# Mutating an antibody Fv against ZapA

Target, the bacterial cell division protein ZapA: MEKKSIKVQIFGNEYSLKSDASEDHVYRVAQYVDDKFRRLSEKTHVNSEIKIAVLAALNIADELFRLKAKYDELKQQIEEESRQLNAKIDALTGQALN

Starting Fv: VH: QVQLQQSDAELVKPGASVKISCKASGYTFTMYSMHWVKQKPEQGLEWIGYIHPDDGETKYNEKFKGKATLTADKSSSTAYMQLNSLTSEDSAVYFCKMRYFPYWGQGTTLTVSS VL: DIVMTQSQKFMSTSLGNRVSVTCKASQNVKKALAWFQQKPGQSPKTLIYSASSRYSGVPDRFTGSGSGTDFTLTINNVQSEDLAEYFCQQLLSYPFTFGGGTKLEIK

Folding the sequences together gives this model.
């Protein structure tokens, strides 16, 4: 995919991003990050943009780790349910053949 | 693709309350704030406030504190705006939107008629 | 509150012309400014964000410029479908205020 230069604004600062993702995706990510910065700035009353950025990065990393754990749990649950469904189908098919 | 589907037009009496819904699809509802905007004919647009659906945090334009109450239901991906103590000044079209990129709801017309 | 002023309420032009819609902020809003188009009977559509960035699918005859307090939406080669009202909105500080709008007429 071709990489494009896409301009976004985060916490009052403009950034030019090169990405092969869709423009919609890039704008959604930028808005998400900007919302994090604004909420952290309001909650913590921290004036340092660098400190706010570190707090936002920690927040996002925590969300990512939690989401990855939840994904692994869901994947294991789907695999178990698939095995149980196959067993039920095999039982029903065996009954039909007899 | 993102879609914001709002509830149908409402005709209500002064003093009543109304609850306008905005059902989101095409993105993860809890990742972005949902904003609400009022438009009166020939008078332009006013920002009402936002809600973060992840934890229910809200922020209101001071002009609308006490008038509007924003809520969200994560399980149905639906944001709500309740308007209280309705007067003719509340007759308007109300939009839900994501901040400044192109995702606007179709609008909900509220008519407050005695 | 940051007051957004669109000094021209109405503008009239002919097909193919260039028009400029201005928007002034009462305080520095950096580049946190969006432009919207609203056609009669429709909800607004975002044309420009971050003062100059065109959203995908918006014709390149629409351009945004400016920073700080003075912003311009320029429509080159005006088409009949550009009959609409145009609004600016600052997105730096709450409350996120809108300009009063500029109605473009095609004669």
């Amino acid at each position: 995919m071709e990489k494009k230069s896409i301009k976004v604004q985060i916490f009052g600062n403009e950034y030019s991003l090169k990405s092969d993702a869709s423009e919609d995706h890039v704008y959604r990510v930028a808005q998400y990050v900007d919302d994090k910065f604004r909420r952290l700035s309001e909650k913590t009353h921290v004036n340092s943009e660098i400190k706010i950025a570190v707090l936002a990065a920690l927040n996002i990393a925590d969300e990512l780790f939690r989401l990855k754990a939840k994904y692994d749990e869901l994947k294991q649950q789907i695999e178990e349910e698939s095995r149980q469904l196959n067993a039920k189908i095999d039982a029903l098919t065996g009954q039909a053949l007899n | 693709q993102v879609q914001l589907q709002q509830s149908d037009a409402e005709l209500v009496k002064p003093g009543a309350s109304v609850k306008i819904s905005c059902k989101a699809s095409g993105y993860t509802f809890t990742m972005y704030s949902m904003h609400w905007v009022k438009q009166k004919p020939e008078q332009g647009l006013e920002w009402i406030g936002y809600i973060h659906p992840d934890d229910g945090e809200t922020k209101y334009n001071e002009k609308f504190k006490g008038k509007a109450t924003l809520t969200a239901d994560k399980s149905s991906s639906t944001a709500y705006m309740q308007l209280n103590s309705l007067t003719s000044e509340d007759s308007a079209v109300y939009f839900c939107k994501m901040r400044y990129f192109p995702y606007w709801g179709q609008g909900t017309t509220l008519t407050v008629s005695s | 509150d940051i007051v957004m002023t669109q000094s021209q309420k109405f503008m009239s032009t002919s097909l193919g012309n260039r028009v400029s819609v201005t928007c002034k902020a009462s305080q520095n809003v950096k580049k946190a400014l969006a432009w919207f188009q609203q056609k009669p009977g429709q909800s607004p559509k975002t044309l420009i964000y971050s003062a100059s960035s065109r959203y995908s699918g918006v014709p390149d005859r629409f351009t945004g410029s400016g920073s700080g307090t003075d912003f311009t939406l320029t429509i080159n080669n005006v088409q009949s479908e550009d009959l609409a009202e145009y609004f600016c909105q600052q997105l730096l500080s709450y409350p996120f205020t809108f300009g009063g709008g500029t109605k473009l007429e095609i004669k």

The site combines a helix running from E23 to K43 with a neighbouring patch of strand residues (K7, V8, Q9, E14) and the loop residue G12. H: and L: mark the binder's heavy and light chains, each numbered sequentially; unprefixed residues belong to ZapA.

All structures and outcomes here are computed, and none is confirmed by experiment. Each trial is compared with the reference, the best design so far, and its mutations carry forward only if it becomes the new reference.

## Trial 1: H:Y32F+H:Y50W+H:Y100F

H:Y32, in CDR-H1, hydrogen-bonds to R28's backbone and packs against R28, Q31 and Y32. H:Y50 grazes E42, and H:Y100 grazes Q9. What happens without their hydroxyls?

Prediction: The effect is neutral. The binder shifts, bringing H:F32 against D24 and Y27, H:F100 against Q31 and H:W50 near R39. New contacts apparently offset lost ones.

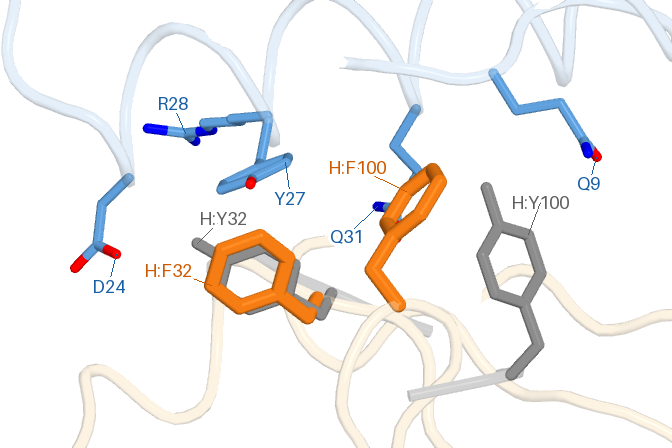
H:Y32F+H:Y100F near Q9, Y27 and Q31, with the old binder overlaid on the new pose; old side chains are gray, new ones orange and target residues blue. Dashes in these pictures mark polar contacts in a single prediction; only those that persist from model to model count as bonds in the text.

## Trial 2: H:K59R+H:R99K+H:F101W

H:K59 brushes E42. In CDR-H3, H:R99 salt-bridges D34 and D35 beside the like-charged R38, while H:F101 packs against Y27, R28 and Q31. Do conservative swaps matter?

Prediction: There is no clear change. H:R59 gains a salt bridge to E42, but H:K99 loses D35 and H:W101 loses Q31, plausibly an even trade.

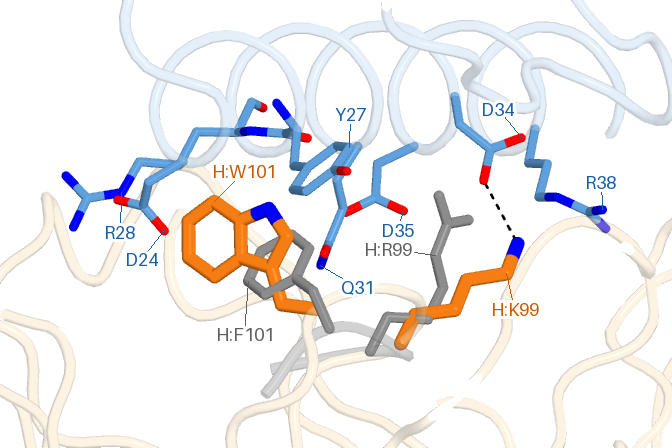
H:R99K+H:F101W with Y27, Q31, D34, D35 and R38.

## Trial 3: L:S52D+L:Y55W+L:L92W

L:S52 has no stable contact, L:Y55 touches Y27 and hydrogen-bonds to D24, and L:L92's backbone binds R38. What do an acid and two tryptophans bring?

Prediction: Neither gain nor loss emerges. L:D52 pairs with K7 but sits near the acidic E14. L:W92 adds packing on G12, while L:W55 gives up the D24 bond.

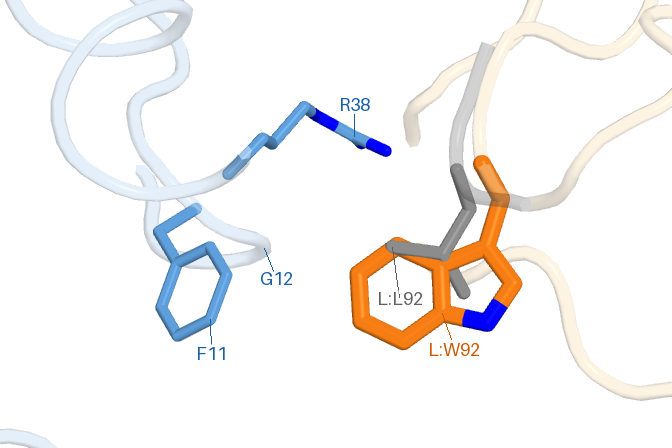
L:L92W beside F11, G12 and R38.

## Trial 4: H:Y50R+H:R99F+H:Y100K

H:Y50 and H:Y100 only skim E42 and Q9, whereas H:R99 pairs with D34 and D35 near R38. What follows from rearranging rings and charges?

Prediction: The effect is positive, making this the reference. H:R50 salt-bridges E42, and H:F99 packs against R38. H:K100 takes over D34, touches Q31 and bonds to Y27 through its backbone, though it too lies near R38. The charges and ring probably fit better this way, but their contributions cannot be separated.

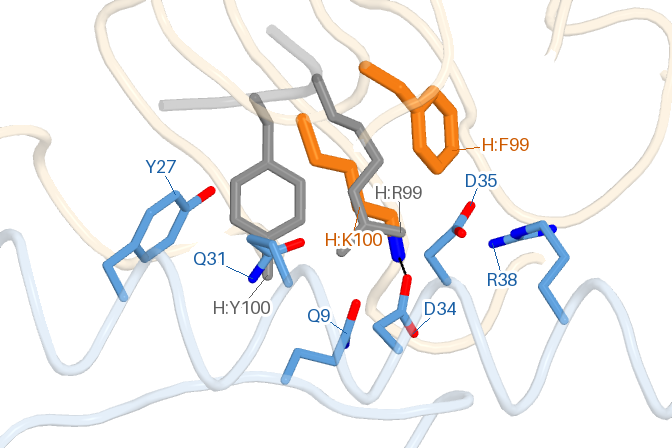
H:R99F+H:Y100K among Q31, D34, D35 and R38.

## Trial 5: H:H52Y+L:K31R+L:Y94L

H:H52 rests against R39, L:K31 salt-bridges E14, and L:Y94 packs against and hydrogen-bonds to E42. How do the replacements compare?

Prediction: They come out about level. H:Y52 adds packing on D35, and L:R31 keeps E14 while its backbone binds Q9. L:L94 loses the E42 bond, perhaps cancelling these additions.

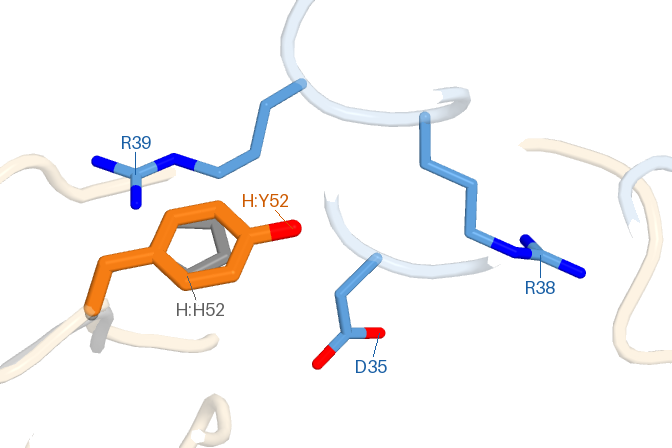
H:H52Y with D35, R38 and R39.

## Trial 6: H:Y27E+H:Y32E

H:Y27 grazes R28, while H:Y32 binds its backbone and packs against Q31 and Y32. How do two acids fare near this arginine?

Prediction: The loss is large, and no reliable pose emerges. Charge pairing with R28 may be no substitute for aromatic packing.

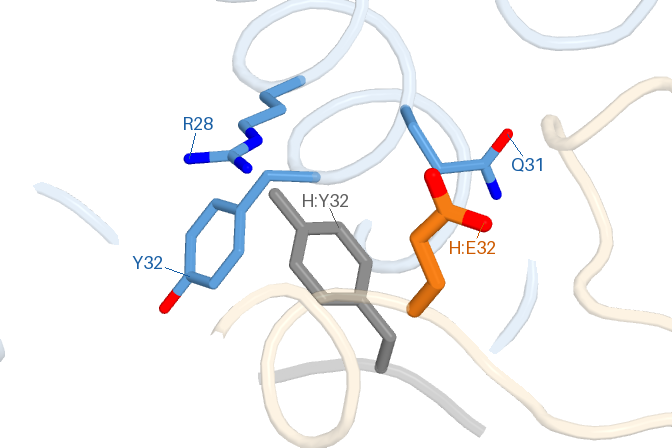
H:Y32E with R28, Q31 and Y32.

## Trial 7: H:D54E+H:Y103G

H:D54, in CDR-H2, salt-bridges R39, and H:Y103 brushes D24 and R28. What do a longer acid and a glycine do?

Prediction: The effect is negative. Neither new residue holds a contact, and H:F101 loses Q31, though backbone bonds to R28 and Q31 appear. The R39 bridge may depend on aspartate's shorter reach.

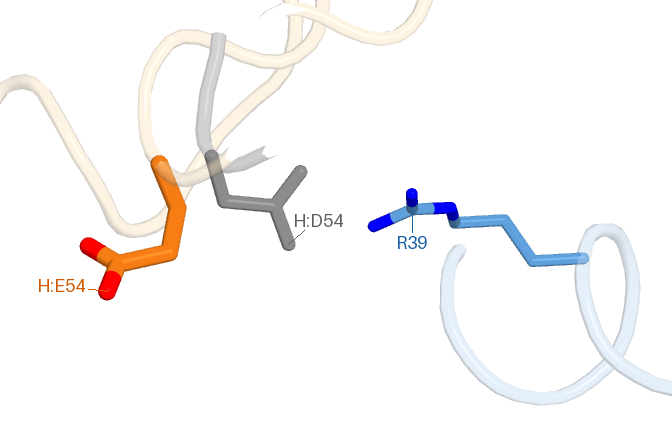
H:D54E beside R39.

## Trial 8: H:H52I+H:F99L+L:K31E

H:H52 and H:F99 lie against R39 and R38, and L:K31 pairs with E14. What comes of two aliphatic residues and a charge reversal?

Prediction: A large loss follows, with the pose uncertain. L:E31 would probably repel E14, and branched side chains may cover the arginines less well than flat rings.

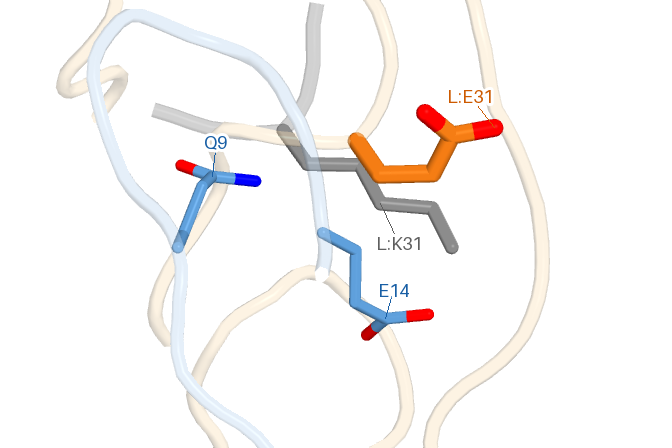
L:K31E near Q9 and E14.

## Trial 9: H:D54Y+H:Y103R+L:Y49I

H:D54 pairs with R39, H:Y103 skims D24 and R28, and the framework residue L:Y49 packs against Y27. How does the interface respond?

Prediction: The effect is strongly negative, leaving no dependable pose. Removing R39's acidic partner is one possible cause; placing an arginine near R28 is another.

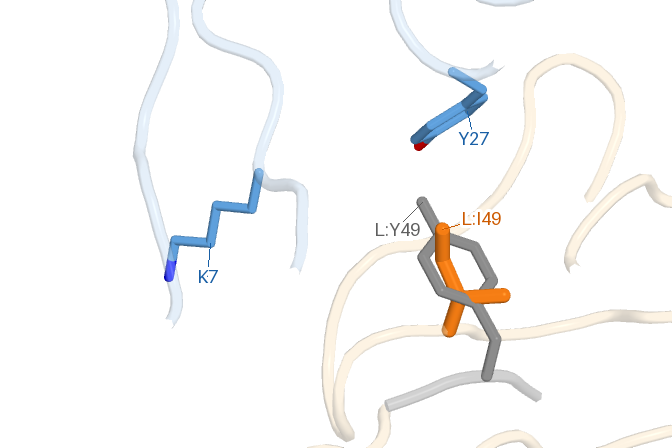
L:Y49I with K7 and Y27.

## Trial 10: H:Y27W+H:Y32V+L:K30E

H:Y27 and L:K30 lightly touch R28 and G12, while H:Y32 lies against Q31 and Y32. What happens when sizes and charge change together?

Prediction: The loss is large, and the binder cannot be placed with confidence. Valine may be too short to replace the ring, though the other mutations could contribute.

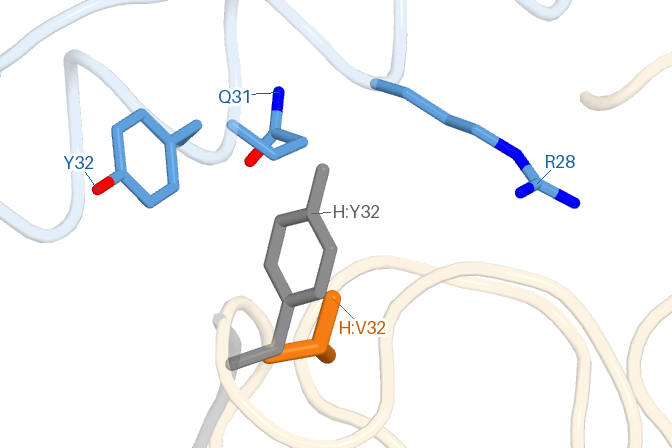
H:Y32V overlaid on the reference pose, with R28, Q31 and Y32.

## Trial 11: H:F99G+H:Y103I+L:L91F

H:F99 packs against R38, L:L91's backbone binds the same arginine, and H:Y103 grazes D24 and R28. What does redistributing bulk do?

Prediction: It brings a large loss and no settled pose. Glycine removes the ring against R38, and L:F91 might disturb the backbone bond.

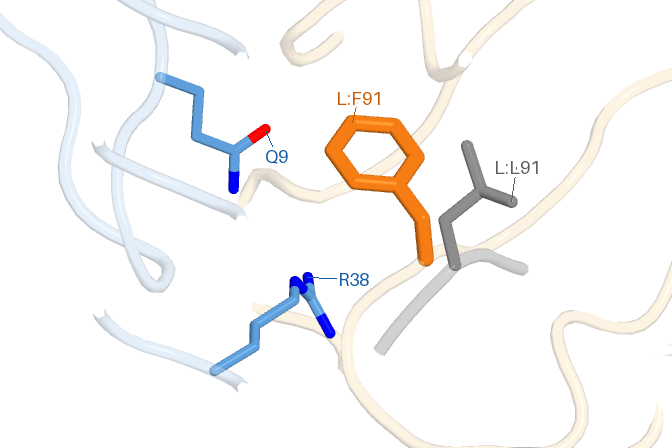
L:L91F near Q9 and R38.

## Trial 12: H:Y32E+H:F99S+L:Y94K

These three rings contact Q31 and Y32, R38, and E42, respectively. Can polar side chains do their work?

Prediction: The effect is strongly negative, with no trustworthy pose. Lysine could in principle pair with E42, but losing three packing surfaces probably outweighs that.

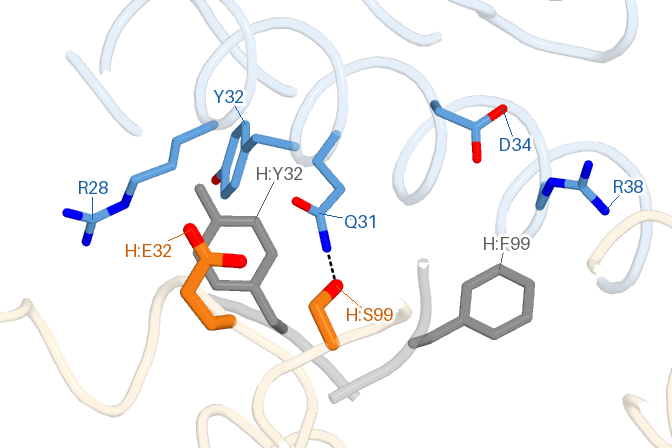
H:Y32E+H:F99S with Q31, Y32, D34 and R38.

## Trial 13: H:D54L+L:F96N

H:D54 salt-bridges R39, and L:F96 just reaches R38. How do leucine and asparagine fare here?

Prediction: The result is a loss. Neither keeps a stable contact. Leucine cannot pair with R39, and every trial replacing H:D54 has lost ground, although always alongside other mutations.

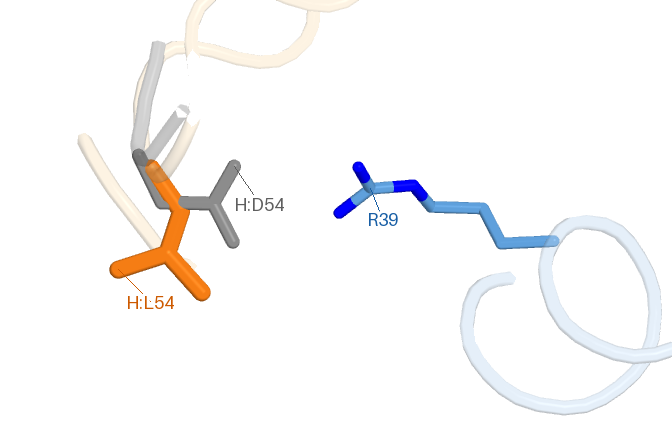
H:D54L beside R39.

## Trial 14: H:K100Y+H:P102A+L:S53T

H:K100 engages Y27, Q31 and D34, H:P102 has no lasting contact, and L:S53 brushes K7. What happens when the starting tyrosine returns with two small changes?

Prediction: The effect is negative. H:Y100 only grazes Q9, H:A102 contacts nothing, and L:T53 skims K7, E14 and Y27. Losing the lysine's contacts is the likely cause, despite a salt bridge gained between H:E57 and K43.

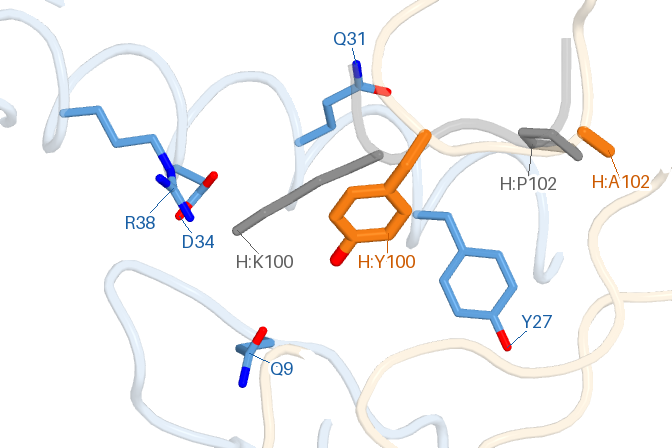
H:K100Y+H:P102A with Q9, Y27, Q31 and D34.

## Trial 15: H:Y32K+L:K30L

H:Y32 binds R28's backbone and packs against Q31 and Y32, while L:K30 grazes G12. What if one site gains a lysine and the other loses one?

Prediction: A large loss results, with the pose unresolved. H:K32 lacks a ring and would bring positive charge near R28, either of which could hurt.

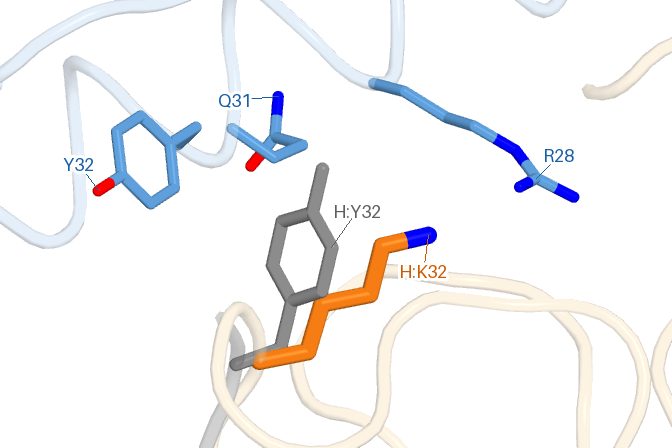
H:Y32K overlaid on the reference pose, with R28, Q31 and Y32.

## Trial 16: H:Y32F+L:Y49P+L:S53I

H:Y32 contacts R28, Q31 and Y32, L:Y49 packs against Y27, and L:S53 skims K7. What do three nonpolar replacements do?

Prediction: They yield a gain and become part of the reference. H:F32 packs against the same residues without the hydrogen bond, and L:P49 still touches Y27. L:I53 covers K7, V8 and Q9, a plausible source of the gain. Elsewhere, H:K100 bonds to Q9 and L:K30 pairs with E49.

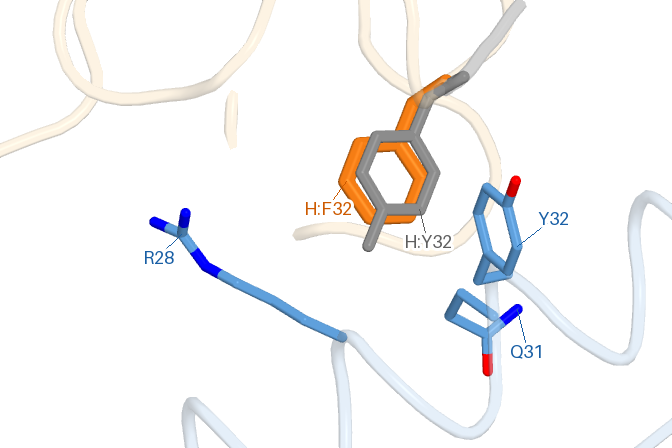
H:Y32F against R28, Q31 and Y32.

## Trial 17: H:Y27D+L:K31N

H:Y27 brushes R28. L:K31 now packs against E14 and shares a backbone hydrogen bond with G12. What do aspartate and asparagine change?

Prediction: The effect is negative. H:D27 salt-bridges R28 and L:N31 retains both contacts, but H:K100, H:F101 and L:P49 lose their hold on the target's Y27. That may cost more than the new bridge supplies.

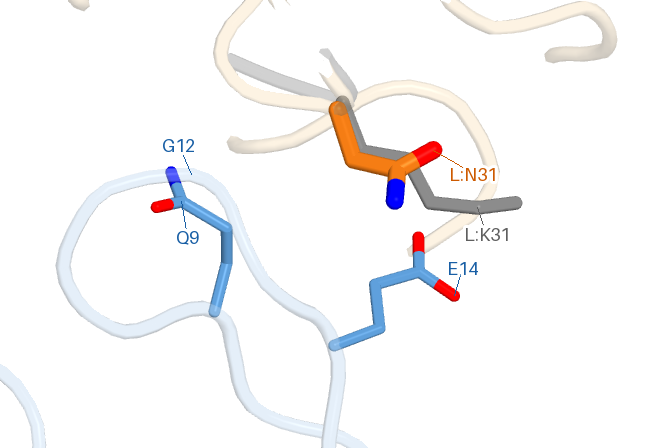
L:K31N with Q9, G12 and E14.

## Trial 18: L:A32N+L:A51R

L:A32 lightly touches Q9 and G12, while L:A51, in CDR-L2, makes no stable contact. What do larger, polar side chains do here?

Prediction: The effect is positive, and this becomes the reference. L:R51 salt-bridges E14 despite the nearby K7, while L:N32 only grazes Q9, G12 and R38. L:S52 bonds to K7, and L:K31's backbone replaces H:K100 at Q9. The E14 bridge is the likeliest contributor, though it is not tested alone.

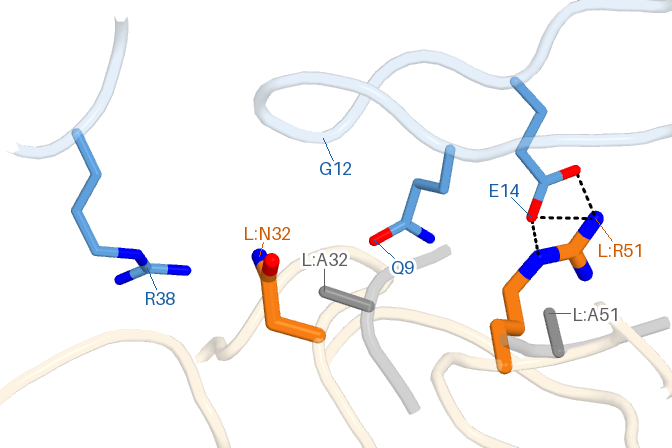
L:A32N+L:A51R with Q9, G12, E14 and R38.

## The final design

The best design combines the mutations of trials 4, 16 and 18. It shows a large predicted gain over the start, with moderate confidence in the modelled interface.

Final Fv: VH: QVQLQQSDAELVKPGASVKISCKASGYTFTMFSMHWVKQKPEQGLEWIGRIHPDDGETKYNEKFKGKATLTADKSSSTAYMQLNSLTSEDSAVYFCKMFKFPYWGQGTTLTVSS VL: DIVMTQSQKFMSTSLGNRVSVTCKASQNVKKNLAWFQQKPGQSPKTLIPSRSIRYSGVPDRFTGSGSGTDFTLTINNVQSEDLAEYFCQQLLSYPFTFGGGTKLEIK

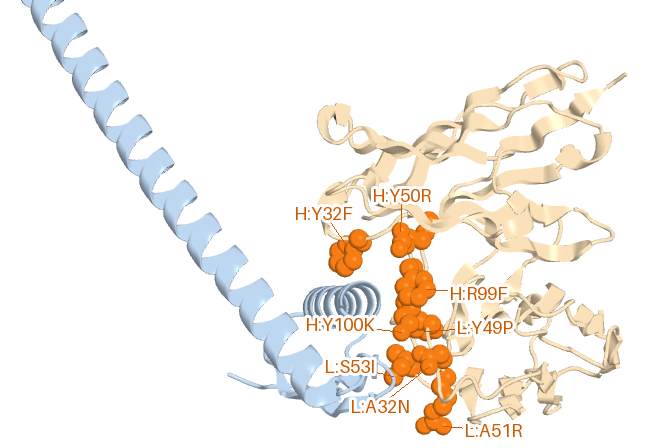
The final complex, with ZapA pale blue, the binder pale orange and mutated side chains as orange spheres.

## What ZapA wants from a binder

Along the helix, the predictions favor rings: H:F32 against R28, Q31 and Y32, H:F101 and L:Y55 against Y27, and H:F99 against R38. They also favor matched charges, with H:K100 at D34, H:R50 at E42, and H:D54 and H:D55 at R39. On the strands, they favor a hydrophobic residue at L:53 and positive residues at L:31 and L:51, near E14.

Because mutations are tested in groups, advice on any one position is an inference. The predictions argue against removing the ring at H:32, shrinking H:F99, replacing H:D54 or placing an acid at L:31. They also caution against gaining a salt bridge at the expense of packing on Y27.